Scientist: The surface this nanobody covers, on a TonB family protein from Nitrospirota, includes an exposed strand and a helix bearing both charged and hydrophobic side chains.

The target sequence is: MEDDDVDMLPEVHVHGLRLHAGQQRRPIPLRMPLPTIPPSLRGEPLDAWMRVRFLVKATGEATMVVLEPTDHRELTLAAVDVLERWTFLPQMDGDTPVDGELTVKIHFRTP

The starting nanobody, numbered sequentially rather than by an antibody scheme, is: QVQLVESGGGLVQAGGSLRLSCAASGSIFNIVIMGWYRQAPGKERELVAAIYRDGDTYYADSVKGRFTISRDNAKNTVYLQMNSLKPEDTAVYYCNFKKRDEDSNIISSKHYWGKGTPVTVSS

The predicted pose of the binder on its target:
């Protein structure tokens, strides 16, 4: 099984995005700004992650749900502020847009 | 309940300007994104512009430099100033507010939509 790898900043990694050839496309991010770590958390080592699900309607409208927050509420909220800005192409069934979902894991790590 | 009412649409000649307004009423706390979408006949609805809680903005490439989104938090109103209008801007424009629910251990969001205001740009 191939793990989906992600676009990277030195301290923020997103997992669960994949590019596969096939008949059906999952929702595809069009604009996906990455969260930054709040200044209050930069003075100490950080190793945290969160998991979010995007519900993407056939229209492209997206909502998100945090499935597993980080153990730092300030980090979770700062991340949500940015993740809510993501836009998507909808999932396709042939040429027809359909409702779909995309689950991603975001890992925050400072040395 | 959040109700959104758009205004300011209409018929305008190419090169002209319109200003759309969207007033929100009801329980409007925790609105994190205010924006405008449009849908032309036979096409999918598309995001045109958004303004975020921190004041940052987003514009679709097709409208950059011509459209400006702004807000008045005291009036719970978002505006779209549309300048240098082109026939391809013809669409029904929809106001959209995204509200975040931050209760307890669940953080989720929900969209609220206006009924739309038609804009026609004649050549």
């Amino acid at each position: 099984m191939e793990d989906d790898d992600v676009d990277m900043l030195p301290e923020v990694h997103v997992h669960g995005l994949r590019l596969h050839a096939g008949q059906q496309r999952r929702p595809i991010p069009l604009r996906m700004p990455l969260p930054t770590i709040p200044p209050s958390l930069r003075g100490e080592p950080l190793d945290a992650w969160m998991r979010v699900r995007f519900l993407v309607k056939a229209t492209g409208e997206a909502t998100m749900v945090v499935l597993e927050p980080t153990d730092h509420r300030e980090l979770t909220l700062a991340a949500v502020d940015v993740l809510e800005r993501w836009t998507f192409l909808p999932q396709m069934d042939g040429d027809t847009p359909v409702d779909g979902e995309l689950t991603v894991k975001i890992h925050f790590r400072t040395p | 309940q959040v109700q959104l009412v758009e205004s300011g649409g209409g018929l305008v000649q190419a090169g002209g300007s319109l200003r759309l307004s969207c007033a929100a009423s009801g329980s409007i706390f925790n609105i994190v994104i205010m924006g405008w979408y449009r849908q032309a006949p036979g096409k999918e609805r598309e995001l045109v512009a958004a303004i975020y809680r921190d004041g940052d903005t987003y514009y679709a490439d097709s409208v950059k430099g011509r459209f400006t989104i702004s807000r008045d938090n005291a009036k719970n109103t978002v505006y779209l100033q549309m300048n240098s209008l082109k026939p391809e801007d013809t669409a029904v424009y929809y106001c959209n507010f995204k509200k975040r629910d931050e209760d307890s251990n669940i953080i989720s969001s929900k969209h609220y939509w206006g009924k739309g205001t038609p804009v026609t740009v004649s050549s």

Colleague: Its CDR3 runs along that strand and reaches the helix, which CDR1 and CDR2 also meet. These structures and binding effects may be believable, but they are computed, not measured.

Scientist: The first candidate combines Tyr52Leu, Arg100Pro and Ser108Thr. What do the original residues touch?

Colleague: Tyr52 in CDR2 rests against target Arg85. In CDR3, Arg100 contacts target Val80 and forms salt bridges with Asp81 and Glu84, while Ser108 touches Val65. Predicted affinity decreases, and no reliable pose emerges. Proline cannot keep those bridges, but any of the changes could be responsible.

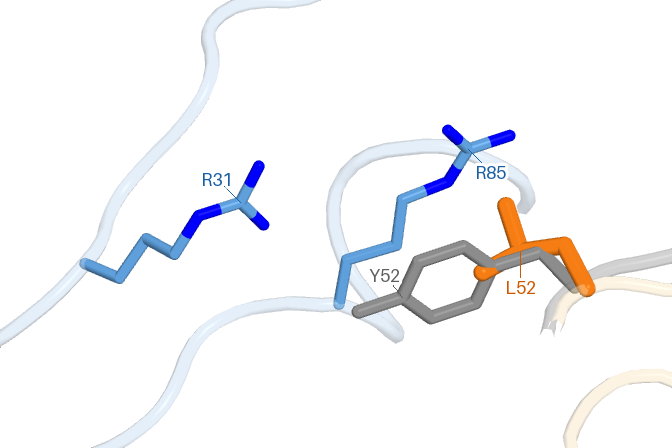
Tyr52Leu overlaid on the earlier pose near Arg31 and Arg85, with the old side chain gray, the new one orange and target residues blue. Throughout, dashed lines are the polar contacts of just the one model drawn; a bond that most other predictions lack is treated as absent in the text.

Scientist: What about Tyr52Phe alone, still with a ring to offer target Arg85?

Colleague: Predicted affinity decreases, leaving the binding mode uncertain. Only a hydroxyl is removed, so that group may matter, though the contacts don't show why.

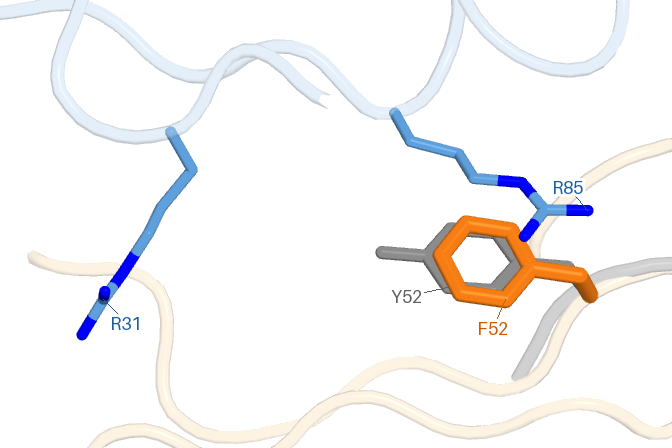
Tyr52Phe beside target Arg31 and Arg85.

Scientist: And Tyr52Asp, putting an acid where the ring meets that arginine?

Colleague: This also decreases predicted affinity, without a dependable pose. An opposite charge apparently cannot substitute for the whole tyrosine side chain.

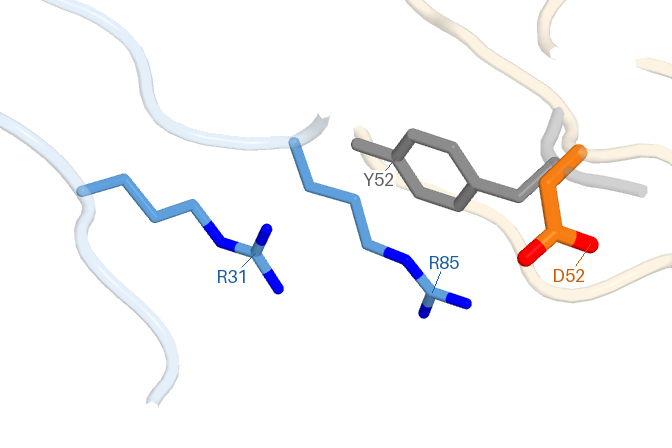
Tyr52Asp overlaid on the earlier pose near target Arg31 and Arg85.

Scientist: Next come Arg100Gly and Ile107Phe. Arg100 bridges to the helix acids, but what does Ile107 do?

Colleague: It pairs backbones with target Val66 and nestles against Val66 and Val80. The pair of changes decreases predicted affinity, and placement is unclear. Lost bridges, a looser loop or a bulky ring could each contribute.

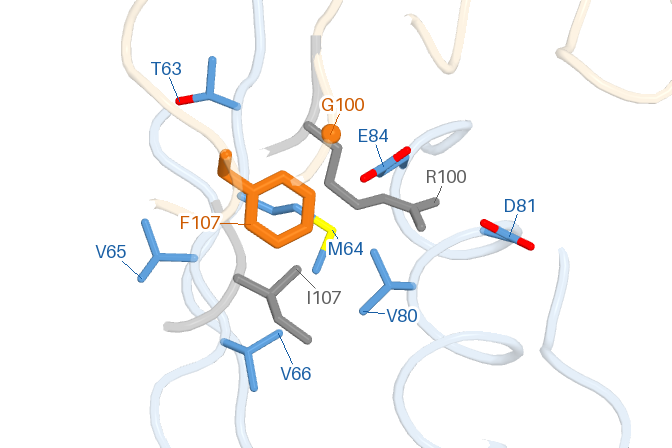
Ile107Phe and Arg100Gly overlaid on the earlier pose near target Val66, Val80, Asp81 and Glu84.

Scientist: How about Arg53Pro, Ser108Asp and Ser109Asn?

Colleague: Arg53 in CDR2 grazes target Asp81, Ser108 touches Val65, and Ser109 in CDR3 hydrogen-bonds to the Met64 backbone, partly through its own backbone. Predicted affinity decreases, with no trustworthy pose. A charge beside valine may be unwelcome, or proline may distort CDR2.

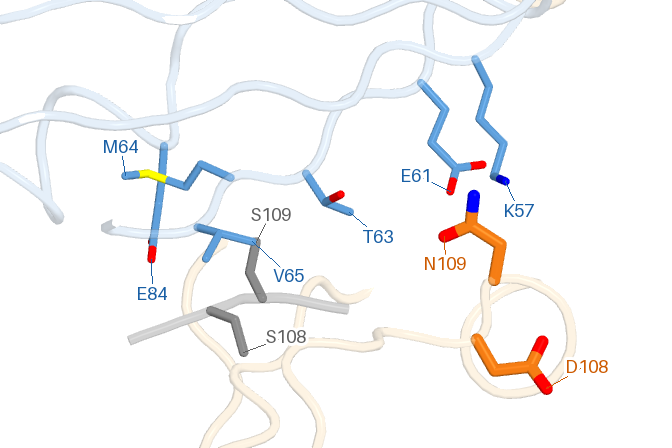
Ser108Asp and Ser109Asn overlaid on the earlier pose near target Thr63, Met64 and Val65.

Scientist: Suppose only the serine bonded to target Met64 changes, with Ser109Lys?

Colleague: The result is a decrease in predicted affinity and an unresolved pose. A long, charged side chain may fit poorly where the backbones meet.

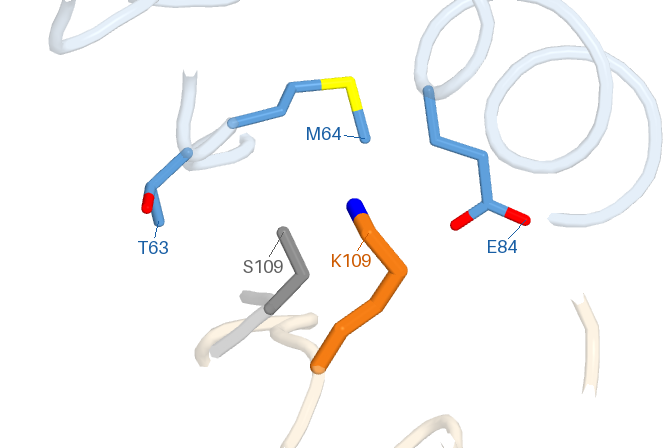
Ser109Lys beside target Thr63, Met64 and Glu84.

Scientist: What happens with Tyr52Asn and Asp56Ile, both in CDR2?

Colleague: Both originals engage target Arg85, the tyrosine by close contact and the aspartate by a salt bridge. Predicted affinity decreases, and the complex is poorly defined. Losing either partner could explain it. The starting design remains the running best.

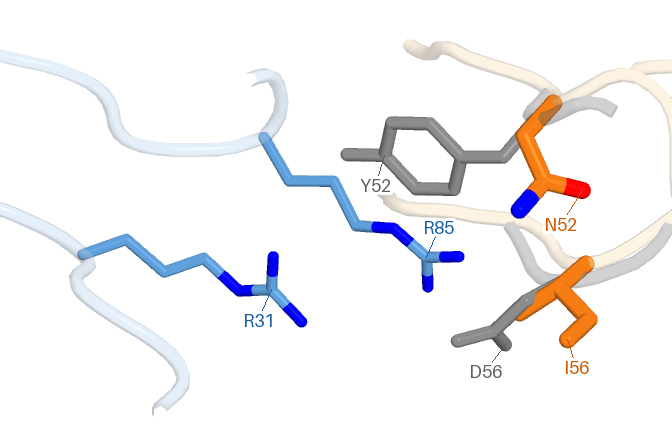
Tyr52Asn and Asp56Ile overlaid on the earlier pose near target Arg31 and Arg85.

Scientist: Then His111Asn, in CDR3?

Colleague: His111 lies against target Glu61 and hydrogen-bonds to the Ala62 backbone. Predicted affinity increases greatly, making this the running best. Asn111 keeps both contacts and adds a hydrogen bond to Glu61, although binder Lys98 loses its bond to the Glu84 backbone. The compact amide probably suits this polar stretch of strand better than the ring.

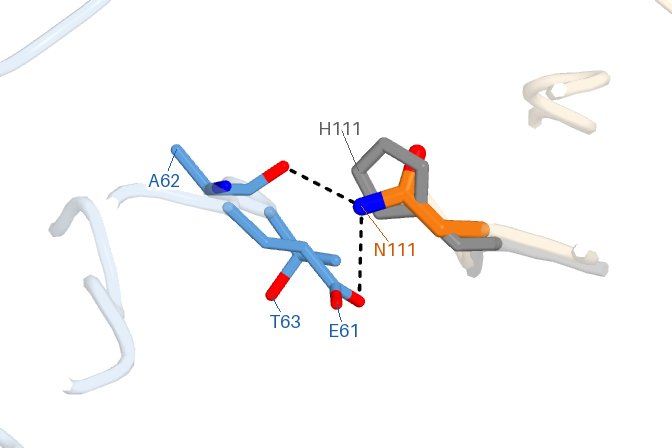
His111Asn beside target Glu61, Ala62 and Thr63.

Scientist: With Asn111 carried forward, what do Val32Ile, Asp54Asn and Ile106Arg do?

Colleague: Val32 in CDR1 skims target Glu84, and Ile106 in CDR3 brushes Val65 and Val66. Asp54 in CDR2 bridges to Arg85 but sits near the like-charged Asp81. Predicted affinity decreases sharply, with no credible pose. Losing the bridge may outweigh any relief from repulsion, or arginine may clash with the valines.

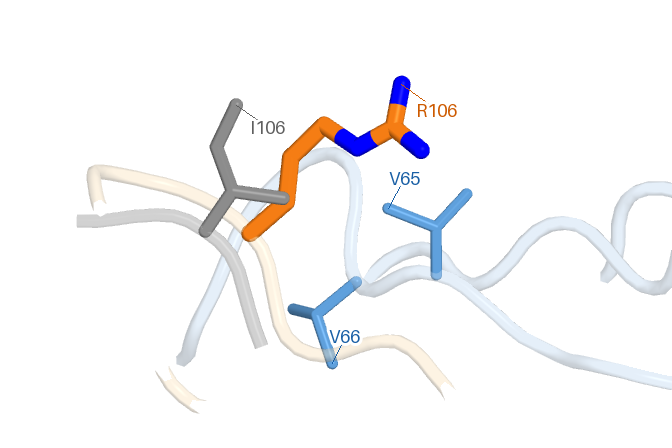
Ile106Arg overlaid on the earlier pose near target Val65 and Val66.

Scientist: And Ile33Val, Tyr52Trp and Asn111Ile?

Colleague: Ile33 in CDR1 leans on target Glu84 and Arg85, Tyr52 meets Arg85, and Asn111 bonds to Glu61 and Ala62. There is a large decrease in predicted affinity. Trp52 still meets Arg85, but Val33 hardly reaches Glu84, and Ile111 touches Glu61 and Thr63 without either hydrogen bond. Lost bonding and a looser fit at the helix are both plausible causes.

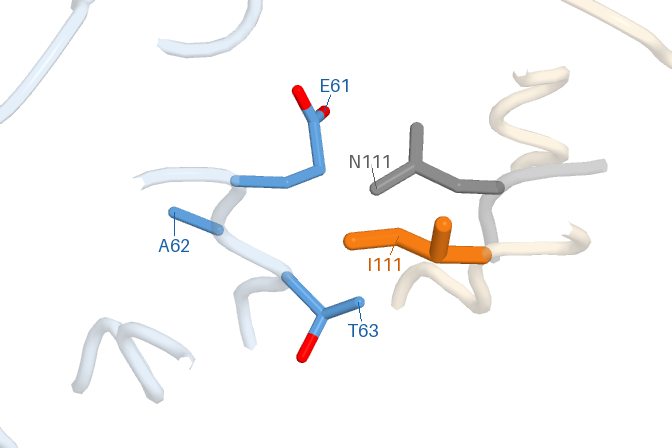
Asn111Ile beside target Glu61, Ala62 and Thr63.

Scientist: What of Asp56Tyr with Tyr58Pro?

Colleague: Asp56 bridges to target Arg85, and Tyr58, also in CDR2, lies along target Arg31. Predicted affinity decreases steeply, and the nanobody has no settled placement. Both arginines lose a partner, and proline may also disturb the binder's backbone.

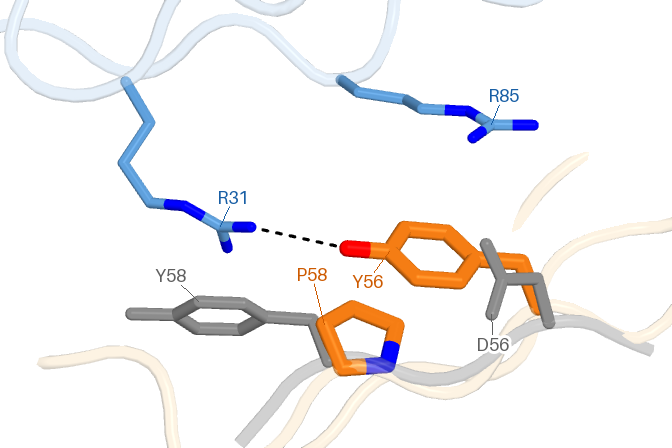
Asp56Tyr and Tyr58Pro beside target Arg31 and Arg85.

Scientist: Now take Ile33Val, Tyr58Phe and Ile107Phe. The originals cover target Glu84 and Arg85, Arg31, and Val66 and Val80, respectively.

Colleague: Together they decrease predicted affinity substantially. Phe58 keeps the Arg31 contact, while Val33 again retreats. Phe107 touches Val66, Arg73, Thr76 and Leu77, but loses Val80 and the backbone pairing, and binder Ser108 leaves Val65. The ring may pry CDR3 off the strand, though its effect isn't isolated.

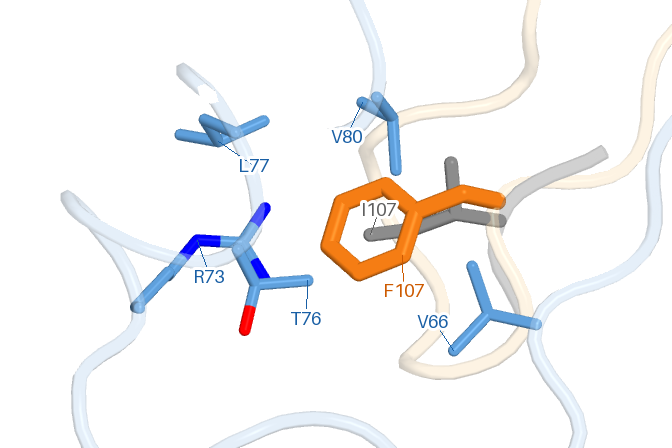
Ile107Phe among target Val66, Arg73, Thr76, Leu77 and Val80.

Scientist: How do Tyr52Trp and Tyr58Asp fare, replacing the rings against target Arg85 and Arg31?

Colleague: Predicted affinity decreases markedly, with no convincing pose. Tryptophan can reach Arg85 in another candidate, so losing the ring at 58 is a suspect, but either change could be costly.

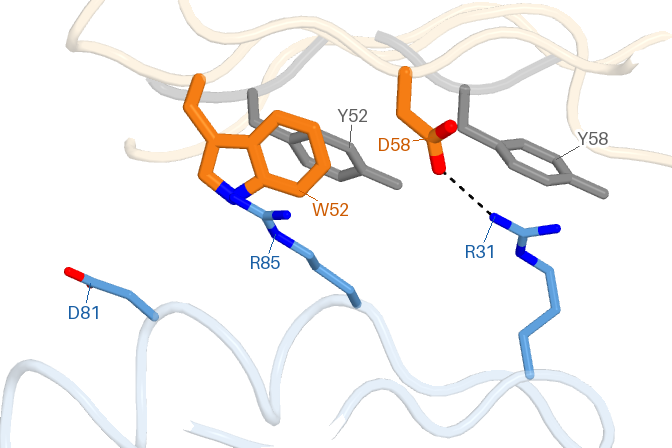
Tyr52Trp and Tyr58Asp near target Arg31, Asp81 and Arg85.

Scientist: What about Asp103Tyr and Ser109Val, both in CDR3?

Colleague: Asp103 has no lasting target contact, and Ser109 bonds to the Met64 backbone. Predicted affinity increases, and this becomes the running best. Val109 keeps the backbone pairing and fits against Met64 and Glu84, while Tyr103 makes no stable contact. Binder Glu102 gains a salt bridge with target Arg73, though the Lys98 bond to Ala62 and the Asn111 bond to Glu61 disappear. Valine favors strands and adds compact hydrophobic surface, making it the likelier contributor, but the changes aren't separated.

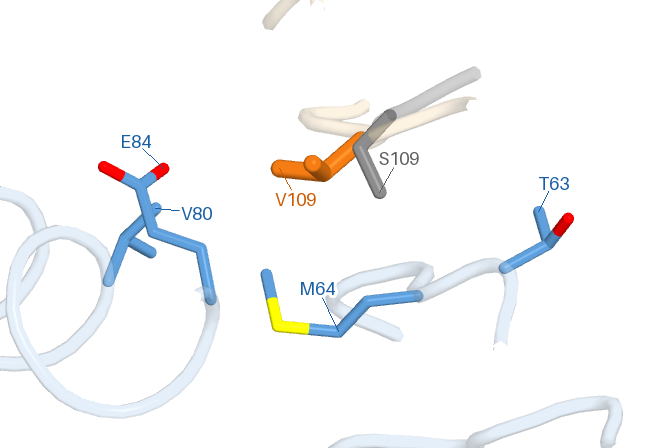
Ser109Val beside target Thr63, Met64, Val80 and Glu84.

Scientist: On that background, does Ile33Thr alter anything, where isoleucine meets target Glu84 and Arg85?

Colleague: Predicted affinity is essentially unchanged, so the change isn't kept. Thr33 hydrogen-bonds to Glu84, and binder Lys98 gains a salt bridge and a hydrogen bond there, while Arg100 loses its bridge to it. The gains and losses seem to cancel.

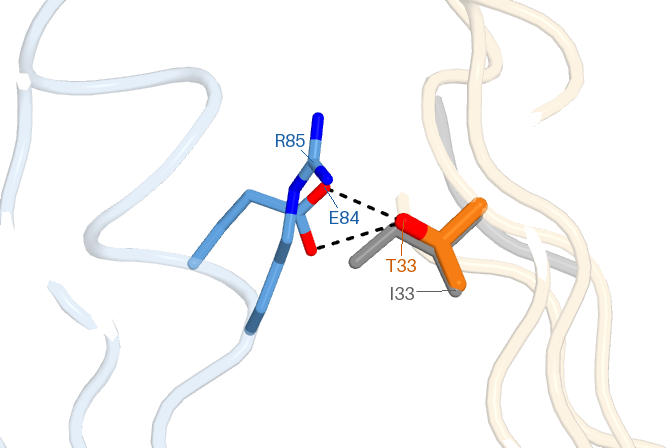
Ile33Thr beside target Glu84 and Arg85.

Scientist: And Ile33Thr together with Val32Asn and Asp101Glu?

Colleague: Ile33 has those same contacts, Val32 now rests on target Glu84, and Asp101 in CDR3 has no consistent partner. Predicted affinity increases, giving a new running best. Thr33 bonds to Glu84, Asn32 only grazes Asp81 and Glu84, and Glu101 stays unengaged. Binder Lys98 settles against Glu84 and Arg100 against Leu77, but Arg100 loses both salt bridges and Asp56 loses its own. A more polar CDR1 may suit the acidic helix, though threonine alone is neutral and the contacts don't fully explain the gain.

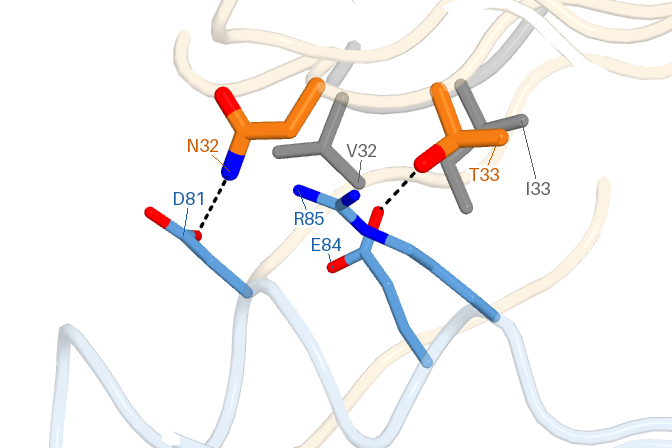
Ile33Thr and Val32Asn near target Asp81, Glu84 and Arg85.

Scientist: From there, what about Asn32Gly, Asp56Gly and Arg100Phe?

Colleague: Asn32 lightly touches target Asp81 and Glu84, and Asp56 just reaches Arg85. Arg100 lies across Leu77 and Val80, near the like-charged Arg73. A large decrease in predicted affinity follows, and the pose is doubtful. Glycines may loosen the loops, or a rigid ring may not fit where arginine bends.

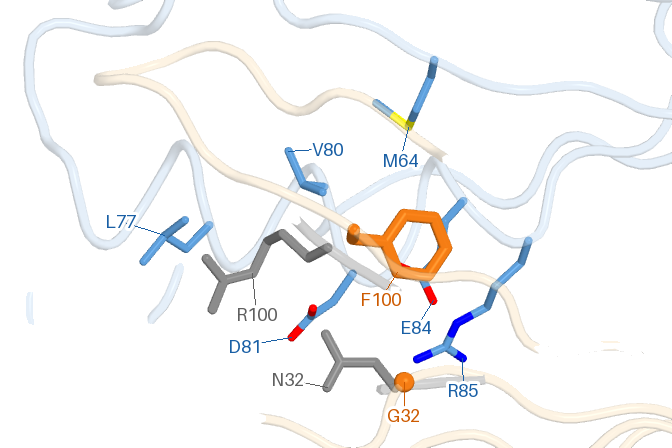
Arg100Phe and Asn32Gly overlaid on the earlier pose near target Leu77, Val80, Asp81 and Glu84.

Scientist: Which design comes out best overall?

Colleague: The one carrying Val32Asn, Ile33Thr, Asp101Glu, Asp103Tyr, Ser109Val and His111Asn. Its predicted affinity is far above the start's, and its interface is modelled with confidence.

Its sequence is: QVQLVESGGGLVQAGGSLRLSCAASGSIFNINTMGWYRQAPGKERELVAAIYRDGDTYYADSVKGRFTISRDNAKNTVYLQMNSLKPEDTAVYYCNFKKREEYSNIISVKNYWGKGTPVTVSS

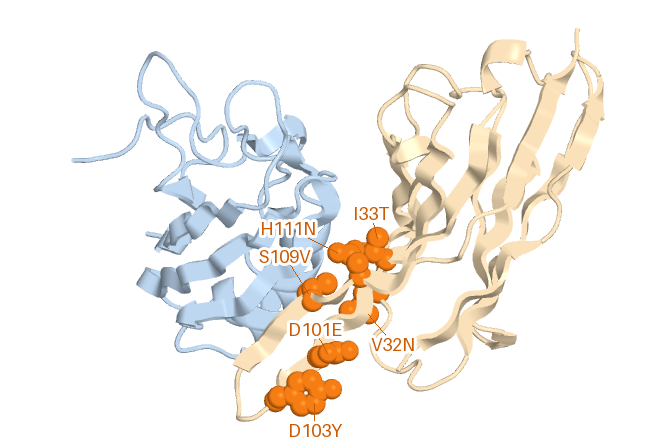
The whole final complex, target pale blue and binder pale orange, with side chains that differ from the start as orange spheres.

Scientist: So what does this target want from a binder?

Colleague: The predictions favor a CDR3 paired with the target strand, using compact, branched hydrophobic residues: Ile107 against Val66 and Val80, and Val109 against Met64. Between them, small Ser108 meets Val65. A small amide at 111, bonded to the Ala62 backbone, is the clearest single gain, and framework Trp113 bonds to Glu61 nearby.

On the helix, they favor binder Tyr52 and Asp54 against target Arg85, Glu102 against Arg73, and Arg100 across Leu77 and Val80. Binder Lys98 and a polar Thr33 meet target Glu84, though isoleucine at 33 does about as well. Binder Tyr58 covers Arg31.

They argue against replacing Tyr52, even with phenylalanine, and against lysine at 109. Less certainly, since these come with other changes, they disfavor a ring at 107, a hydrophobic residue at 111, valine at 33, and proline or glycine at contact positions. Extra salt bridges alone don't ensure higher predicted affinity, and keeping the backbone pairing appears the safer guide.